Client: What surface of the target does the binder cover?

Consultant: A helical face of a YlbF family regulator from Agrilactobacillus fermenti, mixing hydrophobic and charged side chains. All structures and binding outcomes here are computed, and none has experimental support.

Client: The target sequence is: MADKQLDQQLAALPADIRQALTAVTEAIAAVPTIQTYQQIEAQVKHNRPLQKQQQQLERAQKEIVAYQRIQKNKAALAAKTKADHLEKAIETDPLTIAYRQSLYEANELLEYMTHYFQAQLDKILADKDQ

The starting antibody Fv is: VH: EVQLVESGGGLVQPGRSLTLSCGASGFTFSLYAMHWVRQAPGKGLEWVSGISGDGSSTGYADSVKGRFIISRDNAKNSLYLHMRSLTAEDTALYYCAKGLAVIIIGLGGMDYWGQGTLVTVSS VL: QSVLTQPPSVSAAPGQKVAISCSGSTSTIRYSRVSWYQQFPGTAPKLLLYDNNKRPSGIPDRFSGSKSGTSATLGITGLQTGDEAVYFCSTWQVFFKRALFGGGTKLTVL

Here is the predicted structure of the unmutated complex.
Amino acid sequence: MADKQLDQQLAALPADIRQALTAVTEAIAAVPTIQTYQQIEAQVKHNRPLQKQQQQLERAQKEIVAYQRIQKNKAALAAKTKADHLEKAIETDPLTIAYRQSLYEANELLEYMTHYFQAQLDKILADKDQ
Amino acid sequence: EVQLVESGGGLVQPGRSLTLSCGASGFTFSLYAMHWVRQAPGKGLEWVSGISGDGSSTGYADSVKGRFIISRDNAKNSLYLHMRSLTAEDTALYYCAKGLAVIIIGLGGMDYWGQGTLVTVSS
Amino acid sequence: QSVLTQPPSVSAAPGQKVAISCSGSTSTIRYSRVSWYQQFPGTAPKLLLYDNNKRPSGIPDRFSGSKSGTSATLGITGLQTGDEAVYFCSTWQVFFKRALFGGGTKLTVL
């Protein structure tokens, strides 16, 4: 979906601009920071203990709502305590910490490159309006 | 200039469905995450849902999970929220908001917001 | 329901300073980045700060942010009557793919 709109915008540009945009996109995918994020994301997806904890947390969160609706406050508090424990365990897991750090670094790099790329494109298009 | 215009709100009976739309302009829509945030009358802000720029990643608040579906059409610069099984607790002004992040749906916050579209769920 | 706790209201005189707190947990604040929003009556929220302490273009430097442990703070110096609004903190939980808002703090400028 998004790729089709971008492809149409690229096709409307002069060939030298389109070629430069393609080269930048390919270089971004090869950057070690992006590759590190992708590797860690795959490790998170295959980590059965984290996935199980996430499922347990989702269940506990649903129990909080269900018990509150029927005014079983002791049960709701117990479910909340379980959810808080699971959230803390998940967020402090070394793999989760690495995942967050790699994602923040990848996102900052992509935002910088996207901003720089858009600024260069805007400059080229403004010069052609002369 | 960034502009976000919500539409599709209205009065609807409990149990019914409604689809909200948000038209975007003034930025490269497909590069940025988008969000729905709601505000019940006289109440605070509640994040509802978010979607990554390419639509491959979505997130939902627990209160709407399983009932609401966020989607986007990057060719039309449009964001959607399909709401099913509506209840009175869903009554709110629904804002469309642009994220700052490219990969992480919510990183950097939401730098531009629309004016909102009102959804009232009442018999 | 919000899991980020803000005081319901704060007040100060013009020219003074104020701090608005946002309290959470390891998962909602310590390992997350905090954003702050300003909302005037009848208008959409406006982003004031992101990534704990960064200001978007057009936000004056008398708005500042900090984070320590499981608490974040919005600081406003040189208060103006035009700063009277509701202020929300917000965080994004990367692993859980969800955003949270605080309940909001109404700032009254005397």
């Amino acid at each position: 979906m998004a790729d089709k709109q971008l492809d149409q915008q690229l096709a409307a540009l002069p060939a030298d601009i389109r070629q430069a945009l393609t080269a930048v996109t390919e270089a971004i995918a090869a950057v070690p920071t992006i590759q590190t994020y992708q590797q860690i994301e795959a490790q998170v997806k295959h980590n059965r203990p984290l996935q199980k904890q996430q499922q347990q947390l989702e269940r506990a969160q649903k129990e909080i709502v269900a018990y509150q609706r029927i005014q079983k406050n002791k049960a709701a508090l117990a479910a909340k305590t379980k959810a808080d424990h699971l959230e803390k365990a998940i967020e402090t897991d070394p793999l989760t910490i690495a995942y967050r750090q790699s994602l923040y670094e990848a996102n900052e790099l992509l935002e910088y490159m996207t901003h720089y790329f858009q600024a260069q494109l805007d400059k080229i298009l403004a010069d052609k309006d002369q | 200039e960034v502009q976000l215009v919500e539409s599709g709100g209205g009065l609807v009976q409990p149990g019914r469905s409604l689809t909200l739309s948000c038209g975007a302009s003034g930025f490269t829509f497909s590069l940025y995450a988008m969000h729905w945030v709601r505000q019940a009358p006289g109440k605070g802000l509640e994040w509802v849902s978010g979607i990554s720029g390419d639509g491959s990643s979505t997130g939902y608040a627990d209160s709407v999970k399983g009932r609401f579906i966020i989607s986007r059409d990057n060719a039309k610069n449009s964001l959607y929220l399909h709401m099913r099984s509506l209840t009175a607790e869903d009554t709110a002004l629904y804002y469309c908001a642009k994220g700052l992040a490219v990969i992480i749906i919510g990183l950097g916050g939401m730098d531009y917001w629309g004016q909102g579209t009102l959804v009232t769920v009442s018999s | 329901q919000s899991v980020l706790t803000q005081p319901p209201s704060v007040s100060a005189a013009p020219g003074q300073k104020v701090a608005i707190s946002c309290s959470g947990s390891t998962s909602t604040i310590r390992y997350s980045r905090v954003s702050w929003y300003q909302q005037f009556p009848g208008t959409a929220p406006k982003l004031l700060l992101y990534d704990n302490n960064k200001r978007p273009s057009g936000i004056p430097d008398r708005f500042s942010g900090s984070k320590s442990g499981t608490s974040a703070t919005l600081g406003i110096t040189g208060l103006q009557t035009g700063d009277e609004a509701v202020y929300f903190c917000s965080t994004w939980q990367v692993f859980f793919k969800r955003a949270l808002f605080g309940g909001g703090t109404k700032l009254t400028v005397l």

Numbering is sequential along each chain. H: and L: mark the binder's heavy and light chains, and unprefixed residues are the target's. The best design so far is the reference.

Is L to T at position H:100, with I to P at H:105, a gain of affinity? H:L100 grazes E111, and H:I105 has no lasting contact.

Consultant: No, predicted affinity falls. Both positions touch the target much as before, so contacts don't explain it.

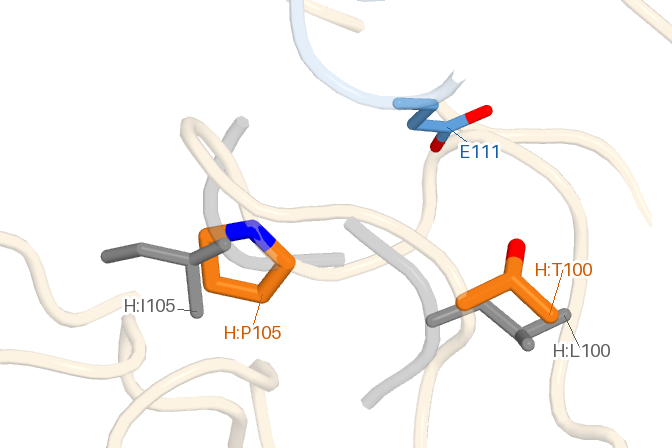
Replacements H:100 L to T and H:105 I to P near E111, with old side chains gray, new ones orange and target residues blue. In every panel, a dashed line is a polar contact in that particular model; the description keeps to bonds found in a majority of the models.

Client: Is the binder improved by L to R at H:107 and S to R at L:27? H:L107 rests on Y104 and N107, and L:S27 on E91.

Consultant: It appears not; predicted binding is far worse, with no reliable pose. Long, charged arginine may fit poorly at either site.

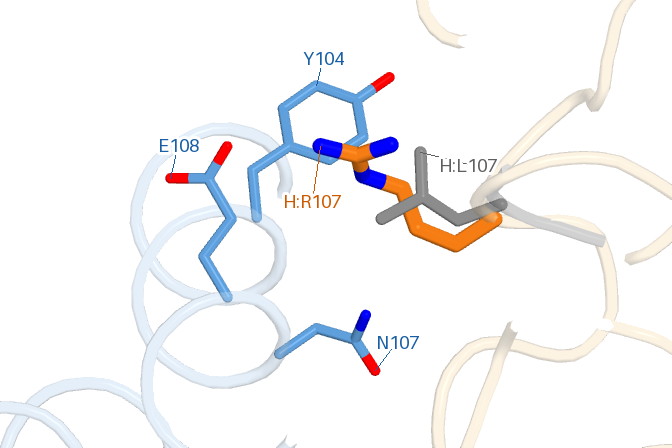
H:107 L to R, with Y104, N107 and E108.

Client: Is binding preserved with L to F at H:100 and F to Y at L:95? H:L100 skims E111, while L:F95 lies against Q54, I90 and T96.

Consultant: Preserved and improved, by prediction, so this mutant becomes the reference. H:F100 packs against E111. L:Y95 keeps the old contacts, adds V44 and L50, and hydrogen-bonds to Q54. Tyrosine plausibly suits a greasy pocket with a polar edge, though either replacement could be responsible.

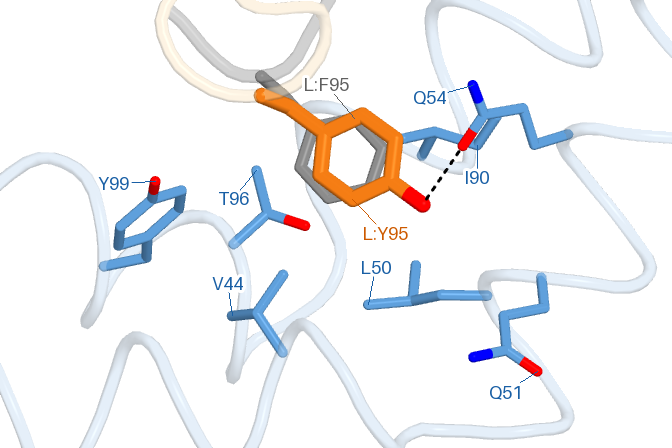
L:95 F to Y, with V44, L50, Q54, I90 and T96.

Client: What is your verdict on Y to W at L:31 and Y to G at L:95? L:Y31 touches E91, T92, R100 and Y104, and L:Y95 fills that pocket.

Consultant: A large predicted hindrance, and the pose is uncertain. Glycine presumably empties the pocket, and tryptophan may crowd its neighbors.

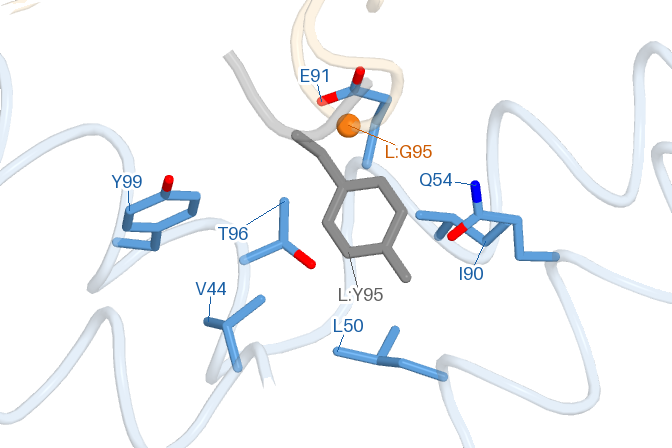
L:95 Y to G, with V44, Q54, I90 and T96.

Client: Evaluate S to M at L:32, F to L at L:96 and R to N at L:98. L:S32 brushes Y104, L:F96 covers L57, E87 and I90, and L:R98 forms a salt bridge with E87.

Consultant: A worse binder in the model, with a shifted pose. L:M32 gains packing on R100 and Y104, but L:L96 moves to Q54 and L:N98 disengages. Losing both the ring and the salt bridge probably outweighs the gain.

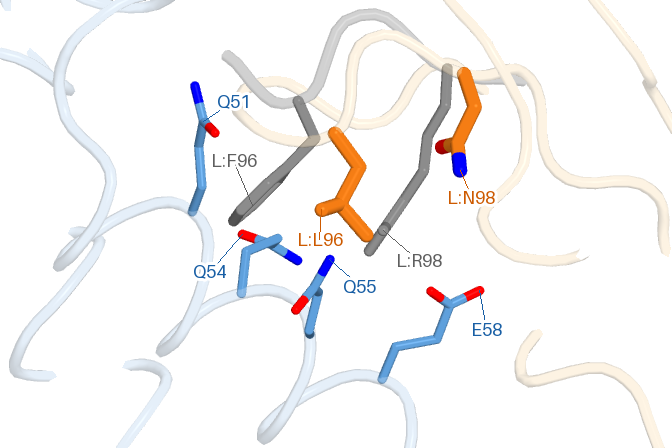
L:96 F to L and L:98 R to N, with Q54, Q55 and E58.

Client: Could S to K at L:27, Y to F at L:95 and R to E at L:98 boost binding? L:S27 touches E91 and hydrogen-bonds to E87, L:Y95 bonds to Q54, and L:R98 pairs with E87.

Consultant: No, predicted binding drops sharply, and no dependable pose emerges. Glutamate would likely repel E87, and phenylalanine lacks tyrosine's hydrogen-bonding hydroxyl.

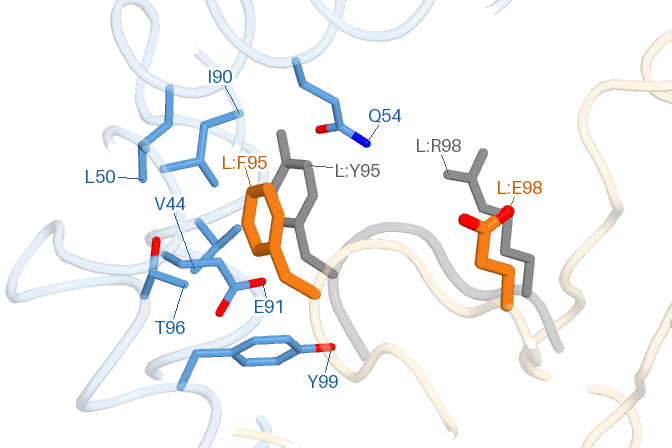
L:95 Y to F and L:98 R to E, with Q54, I90 and E91.

Client: Do F to N at H:27 and S to Y at H:30 raise affinity? The old residues only graze Q118 and L6, respectively.

Consultant: No, computed affinity declines. The new contacts are equally faint, while the hydrogen bonds from H:T28 to Q118 and L:Y95 to Q54 vanish. Perhaps H:F27 supports its loop's shape.

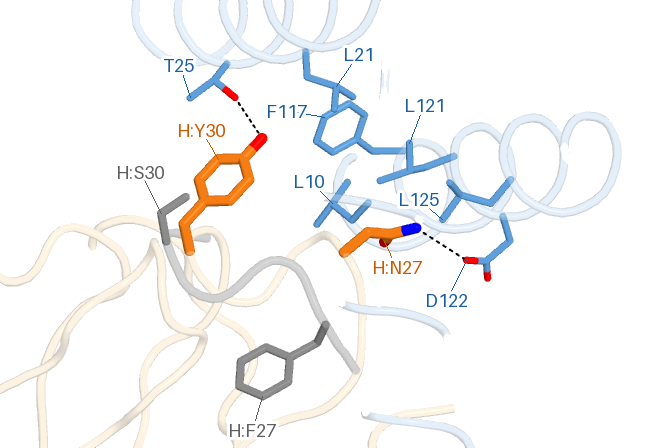
H:27 F to N and H:30 S to Y, with T25 and D122.

Client: Is the design improved by Y to H at H:32, A to Y at H:101 and S to I at L:32? All have light contacts: H:Y32 with T114 and Q118, H:A101 with N107 and L110, and L:S32 with Y104.

Consultant: It appears not; modelled binding worsens greatly. H:Y101 hydrogen-bonds to E111, but the pose moves, H:F100 leaves E111 and H:I103 leaves Y37. The added bulk may displace the loop.

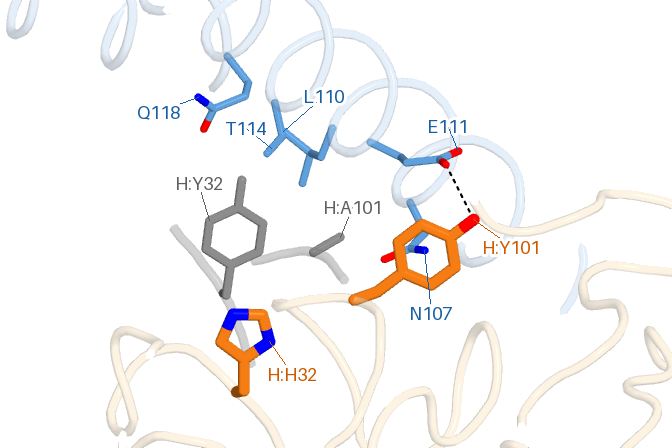
H:101 A to Y and H:32 Y to H, with N107, E111 and T114.

Client: Does binding survive G to N at H:108, S to K at L:27 and Q to H at L:93? H:G108 has no regular partner, L:S27 meets E87 and E91, and L:Q93 brushes E87.

Consultant: No, it is predicted to be much reduced, without a trustworthy pose. Every mutant with a long basic residue at L:27 fares this way despite the nearby acids. Space may be tight, though that replacement never comes alone.

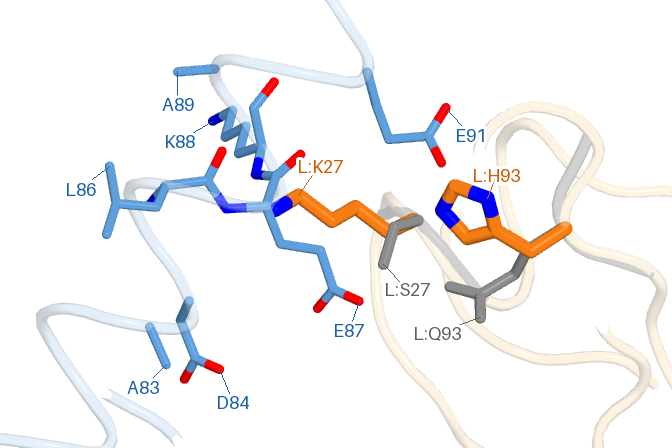
L:27 S to K and L:93 Q to H, with E87, K88 and E91.

Client: Are I to Y at H:104 and L to I at H:107 a help or a hindrance? Both old residues contact L103 and N107, and H:L107 also meets Y104.

Consultant: A predicted help, and this is the new reference. H:Y104 keeps only L103, while H:I107 keeps all its partners. The pose shifts, and the backbones of H:V102 and H:I103 hydrogen-bond to N107, suggesting a better-seated loop.

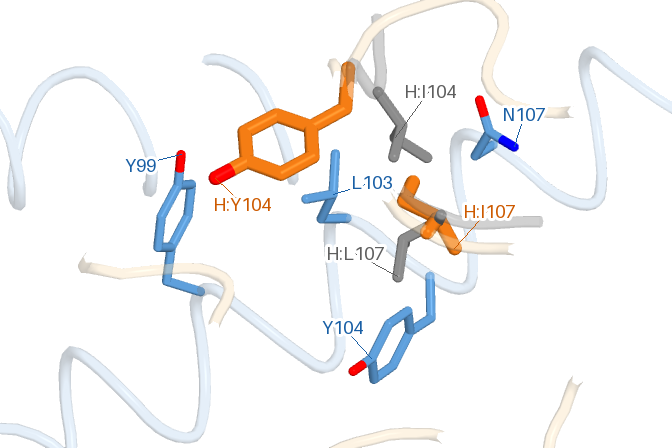
H:107 L to I and H:104 I to Y, with L103, Y104 and N107.

Client: Evaluate Y to M at H:104, R to L at L:33 and F to L at L:96. H:Y104 rests on L103, L:R33 on Y104, and L:F96 on L57, E87, I90 and E91.

Consultant: A far worse binder, as computed. L:L33 gains packing, but H:M104 leaves L103, L:L96 slides to Q54 and Q55, and both those backbone bonds to N107 break. Leucine may be too small to anchor L:96.

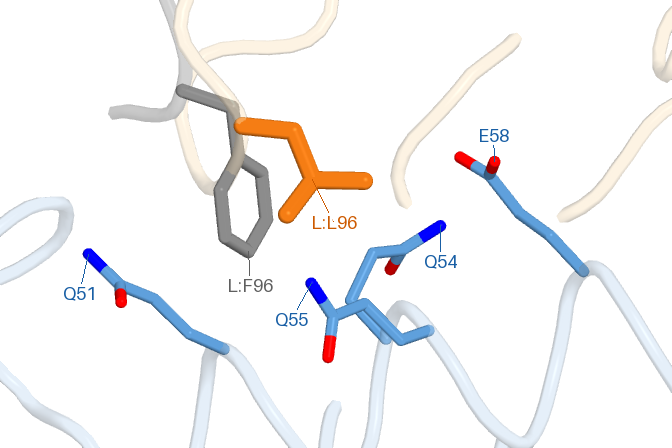
L:96 F to L, with Q54 and Q55.

Client: Could V to H at H:102, Y to A at H:104 and Y to E at L:31 strengthen binding? H:V102 meets N107 and E111, H:Y104 meets L103, and L:Y31 meets T92, I97 and R100.

Consultant: Yes, the prediction improves, and this mutant takes over as reference. H:H102 keeps the N107 backbone bond, hydrogen-bonds to E111 and reaches L110 and T114. L:E31 forms a salt bridge and a backbone bond with R100. H:A104 still touches L103, so bulk seems unnecessary there. The new polar pairings probably help, though neither is isolated.

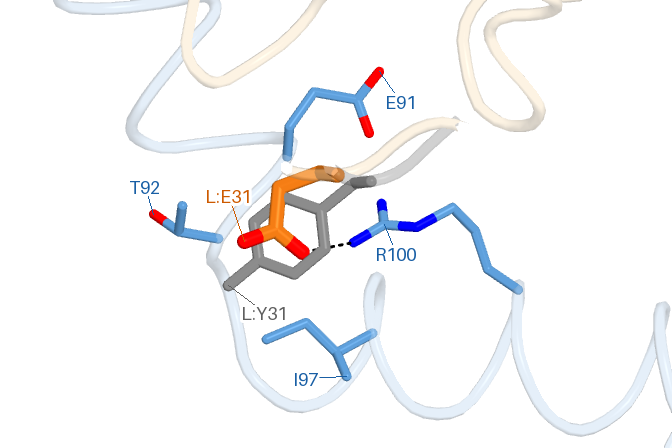
L:31 Y to E, with E91, T92, I97 and R100.

Client: Do E to D at L:31, Q to H at L:93 and F to L at L:96 gain affinity? L:E31 pairs with R100, L:Q93 skims E87 and E91, and L:F96 covers L57, E87, I90 and E91.

Consultant: No, predicted affinity falls steeply. L:D31 keeps the salt bridge but sits near the like-charged E91, and L:H93 bonds to E87. The pose shifts, with L:L96 straying to E58 and Q61, again suggesting that the ring anchors this loop.

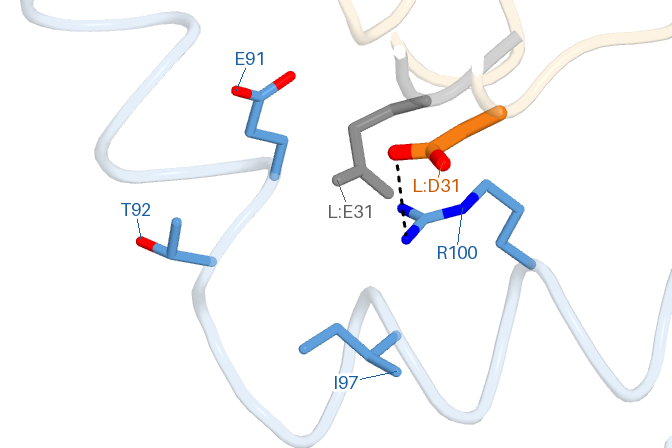
L:31 E to D, with E91 and R100.

Client: Is the binder improved by Q to L at L:93 and Y to L at L:95? L:Q93 is marginal near E87, while L:Y95 contacts V44, Q54, I90 and T96.

Consultant: It appears not; computed binding is much weaker. L:L93 disengages, L:L95 loses V44 and I90, and the shifted pose pulls L:F96 off E87 and I90. Leucine probably underfills the pocket.

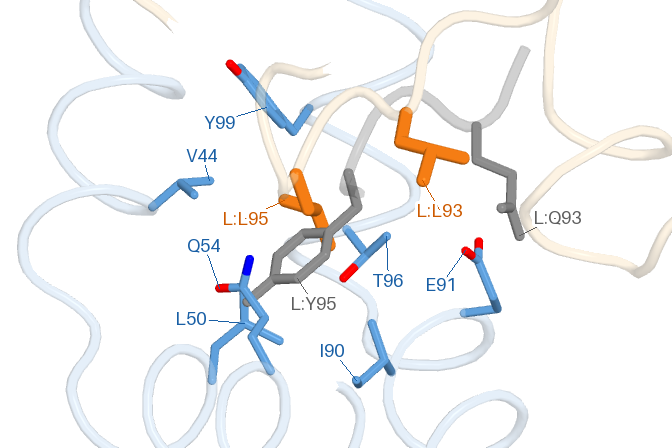
L:95 Y to L and L:93 Q to L, with V44, Q54, I90 and T96.

Client: Is binding preserved with S to L at H:30, I to E at H:103 and Y to F at L:95? H:S30 is free of lasting contact, H:I103 lies on Y37, L103 and L110, and L:Y95 bonds to Q54.

Consultant: No, it is greatly reduced in the model. H:L30 reaches L13 and L21, and L:F95 fills the pocket without the hydrogen bond. H:E103 keeps only L110, and H:H102 loses its bonds as the pose moves. A charge likely suits that hydrophobic patch poorly.

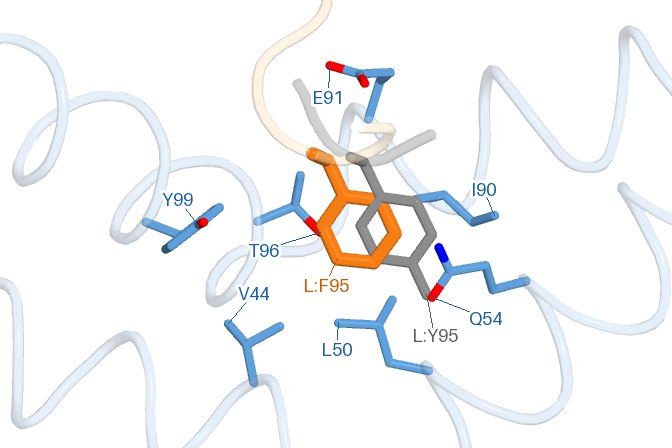
L:95 Y to F, with V44, Q54, I90 and T96.

Client: Your verdict on L to H at H:31, F to N at H:100 and H to K at H:102? H:L31 grazes T114, the other two bond to N107 through their backbones, and H:H102 also bonds to E111.

Consultant: A major predicted hindrance. The pose shifts, H:H31 and H:N100 disengage, and H:K102 merely brushes N107 and T114. Losing the loop's hydrogen bonds is the likely cause.

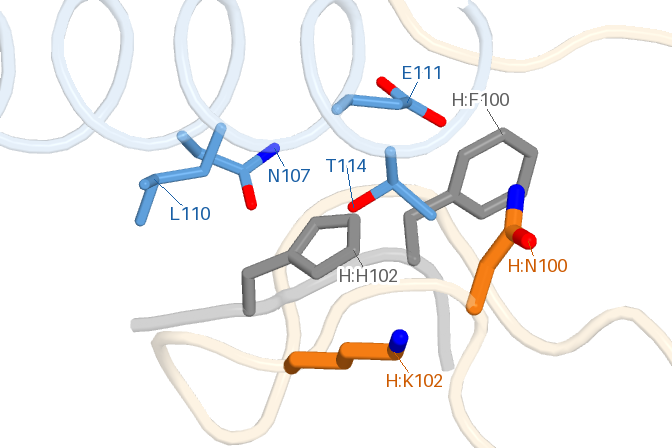
H:102 H to K and H:100 F to N, with N107, E111 and T114.

Client: Which design is best overall?

Consultant: The reference carrying H:F100, H:H102, H:A104, H:I107, L:E31 and L:Y95. It is predicted to bind far better than the start, with a confidently modelled interface.

Its sequence is: VH: EVQLVESGGGLVQPGRSLTLSCGASGFTFSLYAMHWVRQAPGKGLEWVSGISGDGSSTGYADSVKGRFIISRDNAKNSLYLHMRSLTAEDTALYYCAKGFAHIAIGIGGMDYWGQGTLVTVSS VL: QSVLTQPPSVSAAPGQKVAISCSGSTSTIRESRVSWYQQFPGTAPKLLLYDNNKRPSGIPDRFSGSKSGTSATLGITGLQTGDEAVYFCSTWQVYFKRALFGGGTKLTVL

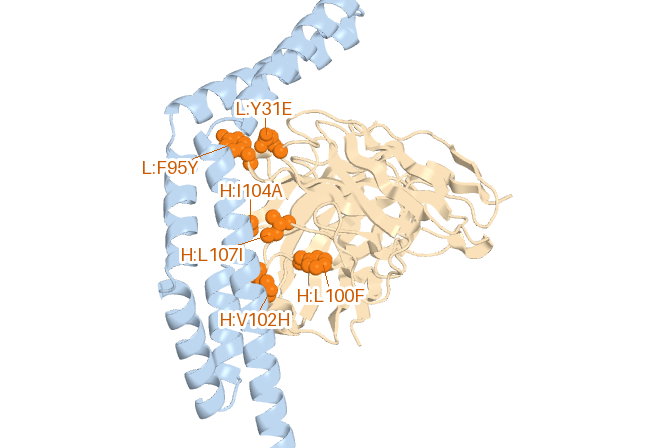
The final complex, with the target pale blue, the binder pale orange and changed side chains as orange spheres.

Client: What does this target want from a binder?

Consultant: The predictions favor two aromatic anchors: tyrosine at L:95, between V44, Q54, I90 and T96, and phenylalanine at L:96, against L57 and I90. Around them, they favor glutamate at L:31 for R100, arginine at L:98 for E87 and a small polar residue at L:27.

In the heavy chain, they favor hydrophobic H:103 and H:107 around L103, histidine at H:102 facing E111, and backbone bonds from H:F100 and H:H102 to N107. H:104 can be small.

With the caution that replacements always come in groups, they argue against shrinking either anchor, long basic residues at L:27, bulk at H:101, and charge at H:103 or H:107.